The target is the tRNA threonylcarbamoyladenosine biosynthesis protein TsaB.

Target sequence: MKNNILAIDTSTEYCLLSLKINNIIHNKIQYSPYSHMQYILQLINDFLQEKNITLSQICLLGYNLGPGNFTSLRIGIAIVESLSYVLNIPKVGISHLMILAEQSWKIKKIKNVISVIKCNKNLLYFAIYKRTLKGLWIGKKSECLLNYDIFFKKIILLKGIFTLISNIDQYIQNNIKKMLNKDLKIVFIKKFYSSENIISIINTIVLNKKKIKKHYQINYIKNIF

Starting minibinder sequence: SEDEETEEEAEAELAELFRELYGISLEEFRRISREAKEEVKGEDLTSYEGLKVFFIAQFRIHIEEFEASREFREELLEELEQ

A model of the two together, with the target as the first chain:
Amino acid sequence: MKNNILAIDTSTEYCLLSLKINNIIHNKIQYSPYSHMQYILQLINDFLQEKNITLSQICLLGYNLGPGNFTSLRIGIAIVESLSYVLNIPKVGISHLMILAEQSWKIKKIKNVISVIKCNKNLLYFAIYKRTLKGLWIGKKSECLLNYDIFFKKIILLKGIFTLISNIDQYIQNNIKKMLNKDLKIVFIKKFYSSENIISIINTIVLNKKKIKKHYQINYIKNIF
Amino acid sequence: SEDEETEEEAEAELAELFRELYGISLEEFRRISREAKEEVKGEDLTSYEGLKVFFIAQFRIHIEEFEASREFREELLEELEQ
């Protein structure tokens, strides 16, 4: 039985697609700063045709739940919900902050990850994720929207070795570096645009024989507003 | 069981999320999807053209029933029909 997985990430100014075929992950990245449902549908179709498969051969849909660009997320989530319903394909939504934790792990192999996405000049989305020995991420309840003062207070209370994966400005990172001490080490990673980590997280869930719920997800959107 | 939600809890959270994003419940969105699917019965929904027809039907029904976010949905519908 083939385990073809399509991951769709519309959380940023890029439309990111990843497709697992025969245990190989293929990626497609398209700059799409304005939300275009027809364009996203066309991009999905073109990507599948390039790989000589149809939507009927997809057994699972993965997608980014946010936080991120609100308009793009609405369109992407609607597309995934509709495809899942119409074609009877199960779906799994993954928090953007958990996707960053997986990206950080692939780069540095550090189990404790601070995931941060800039919201505006005063606020950021924040989570602390810890990777288990089985590769699962714990930290769903830590996801929140913070101002920078509270963010710095949370950082200085940490002990141990962390990565901080983010898109925050360099001057903020420099301020964090001034706060470091003997009990706290932070390795900084600049996030990049990738949707394949959605598939990696899903594969880990499946390998641990956890049920794939149609709407298994960490819902962070409420904390945005 | 540590971070695990019951199916009922996960469904309730998703339903609330949909209401916030779209101004309708998830169950209403699924009902609209079902009606749109029946309306376009006979189209190949695994093809781009069939999916496009389905999404047009879905957003047309959605606009007619829920005035909230009408402007946004009309923009999407116009885009799809081009």

Every structure and binding effect described here is computed, not measured.

Round 1 makes two changes to the binder, Glu79→His in helix 4 and Gln82→Leu at the C-terminus. Glu79 hydrogen-bonds to target His36, while Gln82 only grazes target Gln38. Predicted affinity holds steady, so the starting design remains the parent, the best design so far. His79 rests against His36 without the hydrogen bond, which suggests that the bond is dispensable here.

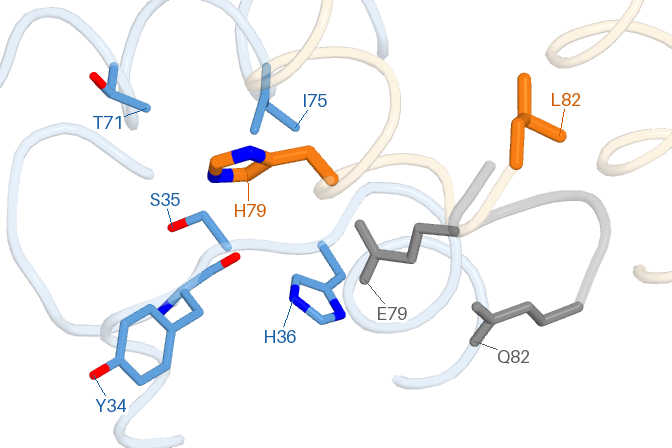
Glu79→His and Gln82→Leu, shown with target His36, with old side chains gray, new ones orange and target residues blue. These views use one predicted model apiece and draw its polar contacts as dashes; the text counts only contacts that most of the models share.

Round 2 tries Glu2→Val in the N-terminal loop, where the glutamate has no lasting target contact. Affinity is expected to stay about the same, and the change is dropped. Valine finds no steady partner either.

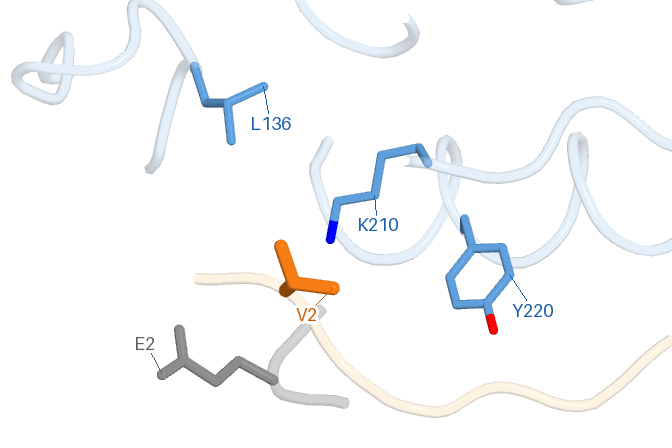
Glu2→Val, with target Leu136, Lys210 and Tyr220.

In round 3, Glu79→Leu again replaces the partner of target His36. Predicted affinity is essentially unchanged, and the parent stays. Leucine lies against target Gln38 instead, perhaps trading one modest contact for another.

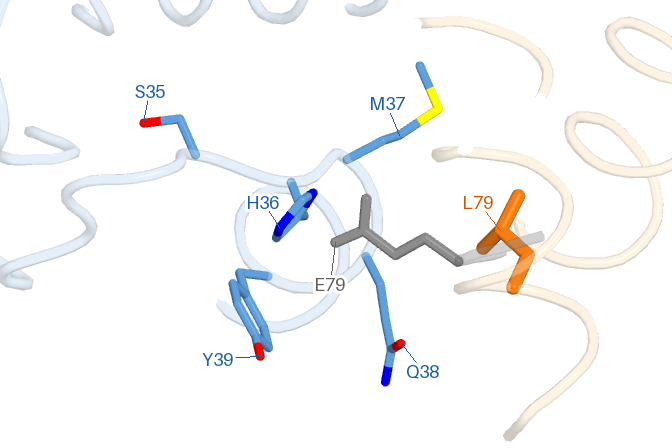
Glu79→Leu, with target His36, Met37 and Gln38.

Round 4 tests Thr46→Ala in the loop before helix 3, where threonine brushes target Leu55, Ser56 and Leu87. No real effect on affinity is expected, so Thr46 remains. Alanine makes the same light contacts, implying that the hydroxyl contributes little.

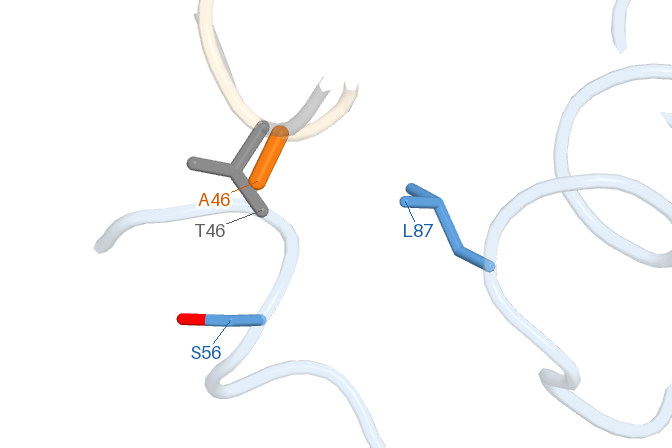
Thr46→Ala, with target Ser56 and Leu87.

Round 5 brings Ser33→Met to helix 2, where serine touches target Tyr85. Predicted affinity increases, and this design becomes the parent. Methionine reaches target Glu81 and Ser82 as well as Tyr85; binder Lys37 also meets Tyr85, though binder Phe18 leaves Glu81. The long, flexible side chain probably fills space along the target helix that serine leaves empty.

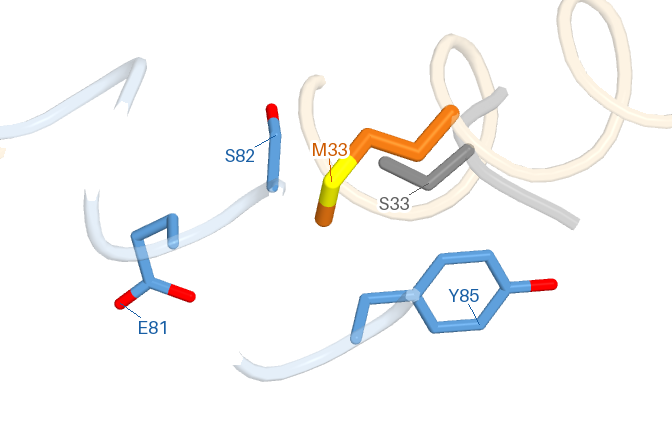
Ser33→Met, with target Glu81, Ser82 and Tyr85.

Round 6 combines Leu14→Arg in helix 1 with Leu76→Ala in helix 4. Leu14 skims target Tyr63, Leu65, Glu81 and Lys91, and Leu76 has no steady contact in this parent. The pair leaves predicted affinity about level and is not kept. Arg14 hydrogen-bonds to the backbone of target Asn223 and Phe225, a gain possibly offset by losses such as the salt bridge from binder Arg30 to target Glu81.

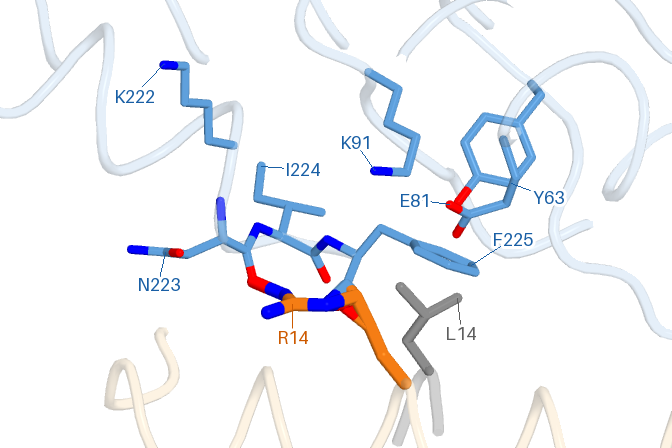
Leu14→Arg, with target Glu81, Asn223 and Phe225.

Round 7 places Ala10→Lys at a helix 1 position with no stable target contact. Predicted affinity hardly moves, and the parent stands. Despite its length, lysine does not engage the target either.

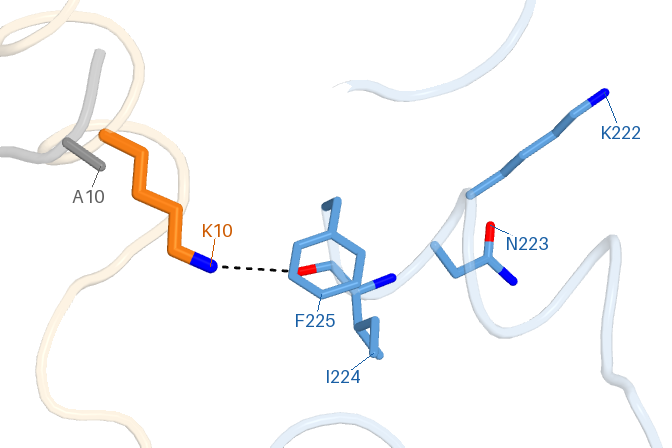
Ala10→Lys, with target Lys222 through Phe225.

Round 8 pairs Glu7→Ser with Glu13→Trp in helix 1. Glu7 lies against target Asn223, and Glu13 forms a salt bridge with target Lys140. Together the changes are expected to reduce affinity, and both are discarded. The variant cannot be placed reliably on the target, so the loss of charge pairing is only a possible explanation.

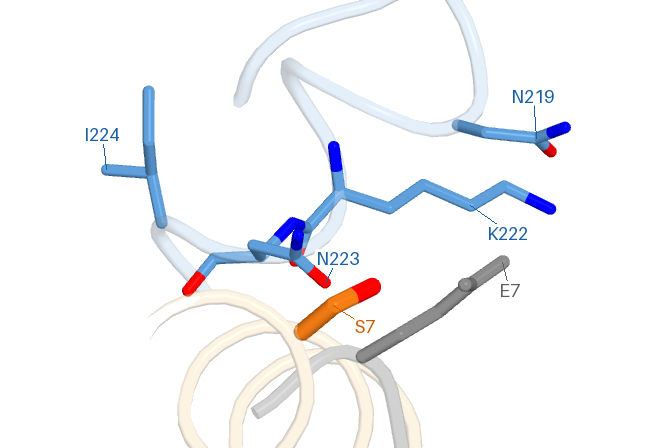
Glu7→Ser, overlaid on the parent's pose, with target Lys222 and Asn223.

In round 9, Leu21→Asp alters a helix 1 residue that sits against target Phe70 and Arg74. Predicted affinity decreases, so leucine stays. Aspartate touches the same two residues, but binder Leu17 loses target Leu65 and binder Glu2 loses its backbone hydrogen bond to target Lys141. A short, charged group probably suits the Phe70 ring poorly, even with an arginine nearby.

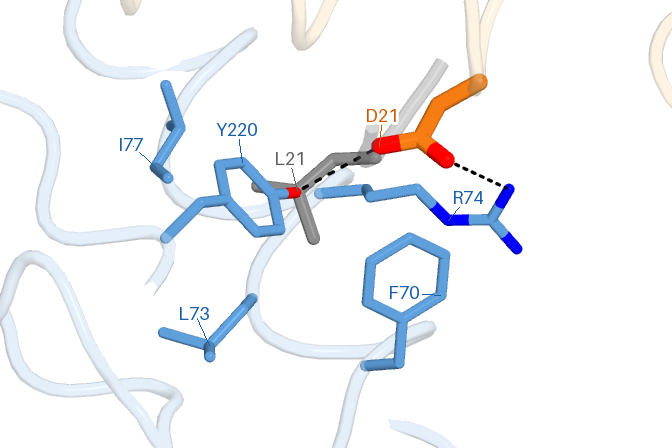
Leu21→Asp, with target Phe70 and Arg74.

Round 10 joins Glu5→Asp to Leu21→Phe. Glu5, in the N-terminal loop, forms a salt bridge with target Lys140, while Leu21 contacts target Phe70 and Arg74. The result is lower predicted affinity, and neither change survives. No dependable binding arrangement emerges. The shorter acid may fall short of Lys140, or the ring may crowd its site, but the two effects cannot be separated.

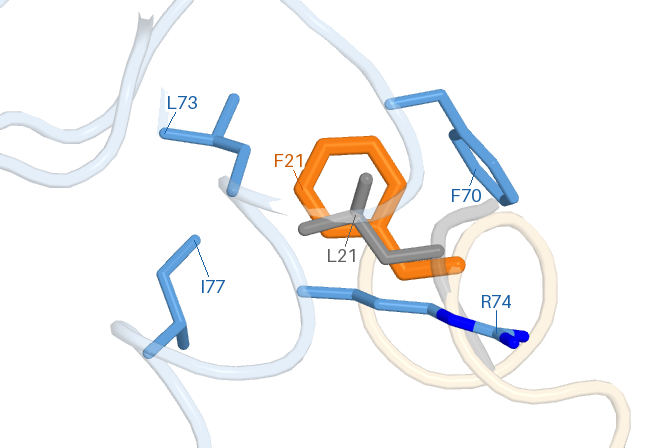
Leu21→Phe, with target Phe70, Leu73, Arg74 and Ile77.

Round 11 makes the single change Glu7→Asn at the contact with target Asn223. It is expected to reduce affinity and is set aside. Asn7 has no steady partner, and the binder's N-terminal loop loses contacts with target Ile138, Lys140 and Lys141. Glu7 may help position this acidic segment near the lysines, which would also fit round 8.

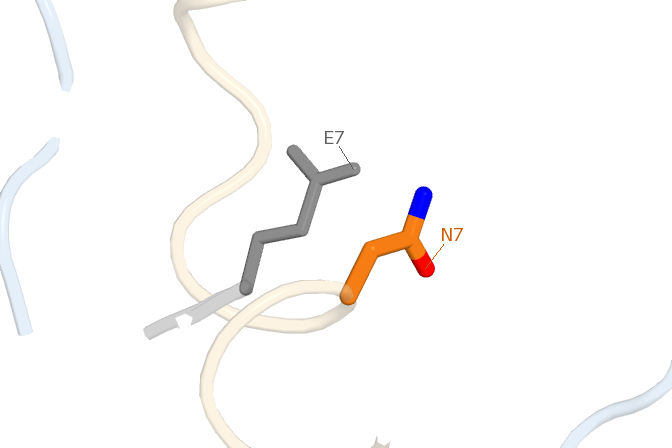
Glu7→Asn, with no target residue close enough to draw.

Round 12 couples Thr6→Asp with the reversal Met33→Ser. Thr6, a loop residue, has no lasting contact, whereas Met33 spans target Glu81, Ser82 and Tyr85. Predicted affinity decreases, leaving the parent in place. Ser33 keeps only Tyr85, Asp6 grazes target Lys213, and the binder shifts and loses N-terminal contacts. Lost methionine packing would agree with round 5, although Asp6 may share the blame.

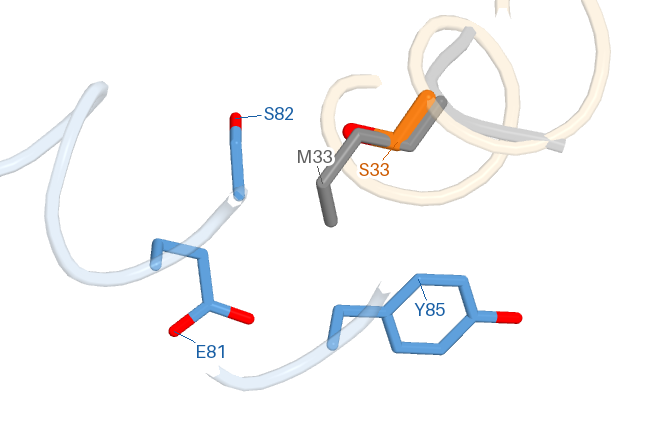
Met33→Ser, with target Glu81, Ser82 and Tyr85.

Round 13 turns to helix 3 with Phe54→Leu and Ile56→Val. Phe54 rests on target Val86, and Ile56 makes no consistent target contact. The pair is expected to reduce affinity and is dropped. The binder's placement becomes uncertain. Smaller side chains might cover Val86 less well or loosen the binder's own core.

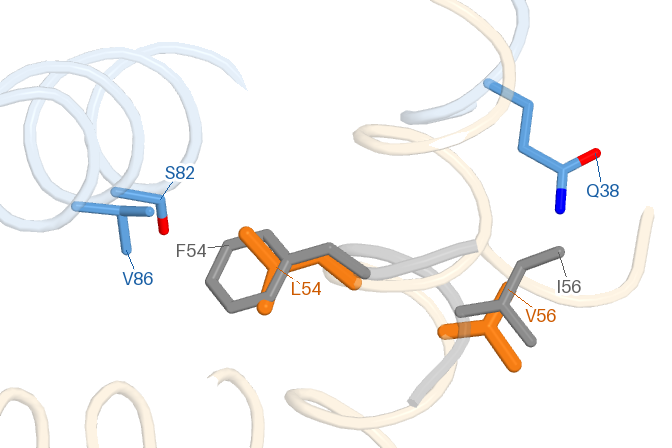
Phe54→Leu and Ile56→Val, with target Gln38, Ser82 and Val86.

Round 14 tries Tyr48→Phe and Phe54→Tyr in the same helix. Tyr48 lies against target Leu41, Gln42 and Asn45, and Phe54 against target Val86. These changes are expected to enhance affinity, and both enter the parent. Each ring keeps its partners, and Tyr54 adds target Ser82. The binder shifts, its Glu75 hydrogen-bonds to target Thr71, and its Arg30 leaves both the salt bridge with target Glu81 and the like charge of target Lys91. A better overall seating may explain the gain, but neither change can claim it alone.

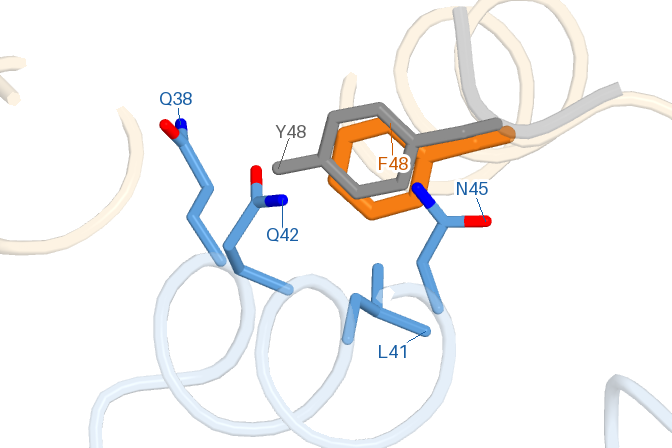
Tyr48→Phe, with target Leu41, Gln42 and Asn45.

Round 15 combines Glu20→Lys in helix 1 with Leu76→Val. Glu20 lightly touches target Phe70 and Lys222, and Leu76 still lacks a steady contact. Predicted affinity decreases sharply, and the parent is retained. Val76 reaches target Met37, but the binder moves, parting its Met33 from target Glu81 and its Glu75 from target Thr71. Repulsion between Lys20 and Lys222 could contribute, as could valine's weak preference for helices.

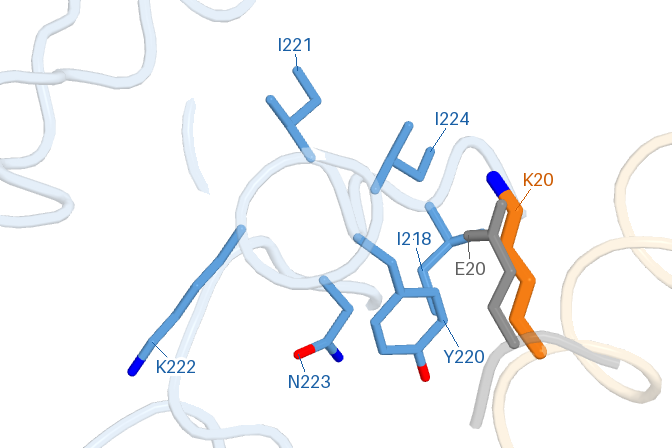
Glu20→Lys, with target Tyr220 and Lys222.

Round 16 tests Phe48→Asn with Glu79→Lys. Phe48 covers target Leu41, Gln42 and Asn45, while Glu79 now hydrogen-bonds with target His36, Met37 and Gln38. A large decrease in predicted affinity rules the pair out. In a shifted complex, Asn48 retains only Asn45, and Lys79 turns to target Tyr34 and Ser35. Since position 79 tolerates histidine and leucine in the starting design, the missing ring is a plausible cause, though the charge reversal may also matter.

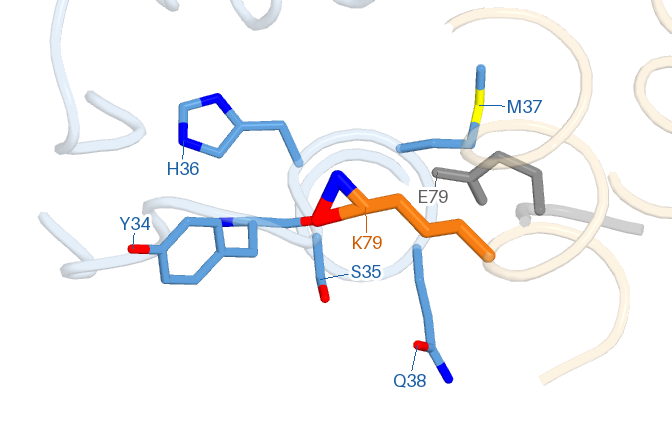
Glu79→Lys, with target Tyr34 through Gln38.

Round 17 makes Thr46→Ser and Arg73→Trp. Thr46 now rests against target Leu87, and Arg73, in helix 4, has no steady target partner. Predicted affinity increases greatly, and both changes are kept. Yet Ser46 only brushes target Leu55 and Leu87, and Trp73 scarcely reaches target Ala78. Elsewhere, binder Leu76 gains target Met37 and Ile75 and binder Leu80 gains target Gln38, while some contacts disappear, including the hydrogen bond to target Thr71. Tryptophan may help seat helix 4, but the direct contacts do not explain so large a gain.

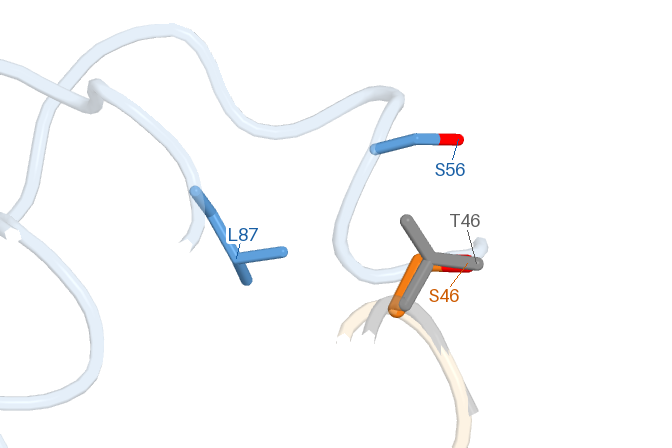
Thr46→Ser, with target Ser56 and Leu87.

This design is the best overall. It carries Ser33→Met, Thr46→Ser, Tyr48→Phe, Phe54→Tyr and Arg73→Trp, and its predicted affinity is far above that of the start.

Final sequence: SEDEETEEEAEAELAELFRELYGISLEEFRRIMREAKEEVKGEDLSSFEGLKVYFIAQFRIHIEEFEASREFWEELLEELEQ

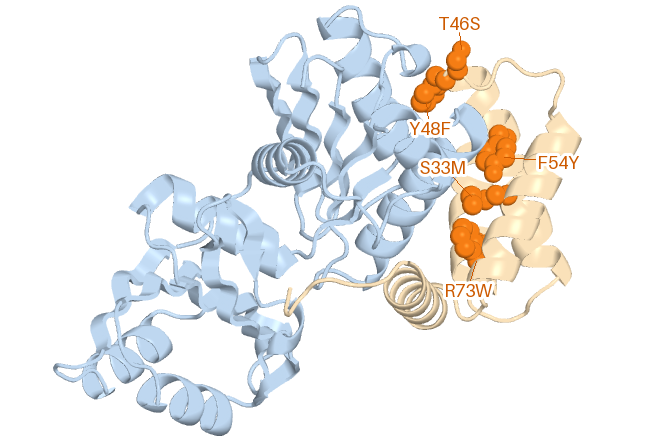
The final complex, with the target pale blue, the binder pale orange and the changed side chains as orange spheres.

The predictions favor a binder that covers TsaB's helices with nonpolar and aromatic side chains. The clearest single lesson is methionine at binder position 33, against target Glu81 and Tyr85. Rings are favored at position 48, beside target Leu41, and at 54, beside target Val86, as is leucine at 21, against target Phe70 and Arg74. Ser46 and Trp73 are supported only as a pair. Binder Phe18, Tyr22, Phe55, Gln58 and Phe72 also line the modelled interface, though no round tests them.

At the edge, the predictions favor keeping binder Glu7, and probably Glu5 and Glu13, which pair with target Lys140. They argue against aspartate at 21 and asparagine at 7. On the weaker evidence of paired changes, they also disfavor phenylalanine at 21, loss of the ring at 48 or 54, valine at 76, and lysine at 20 or 79.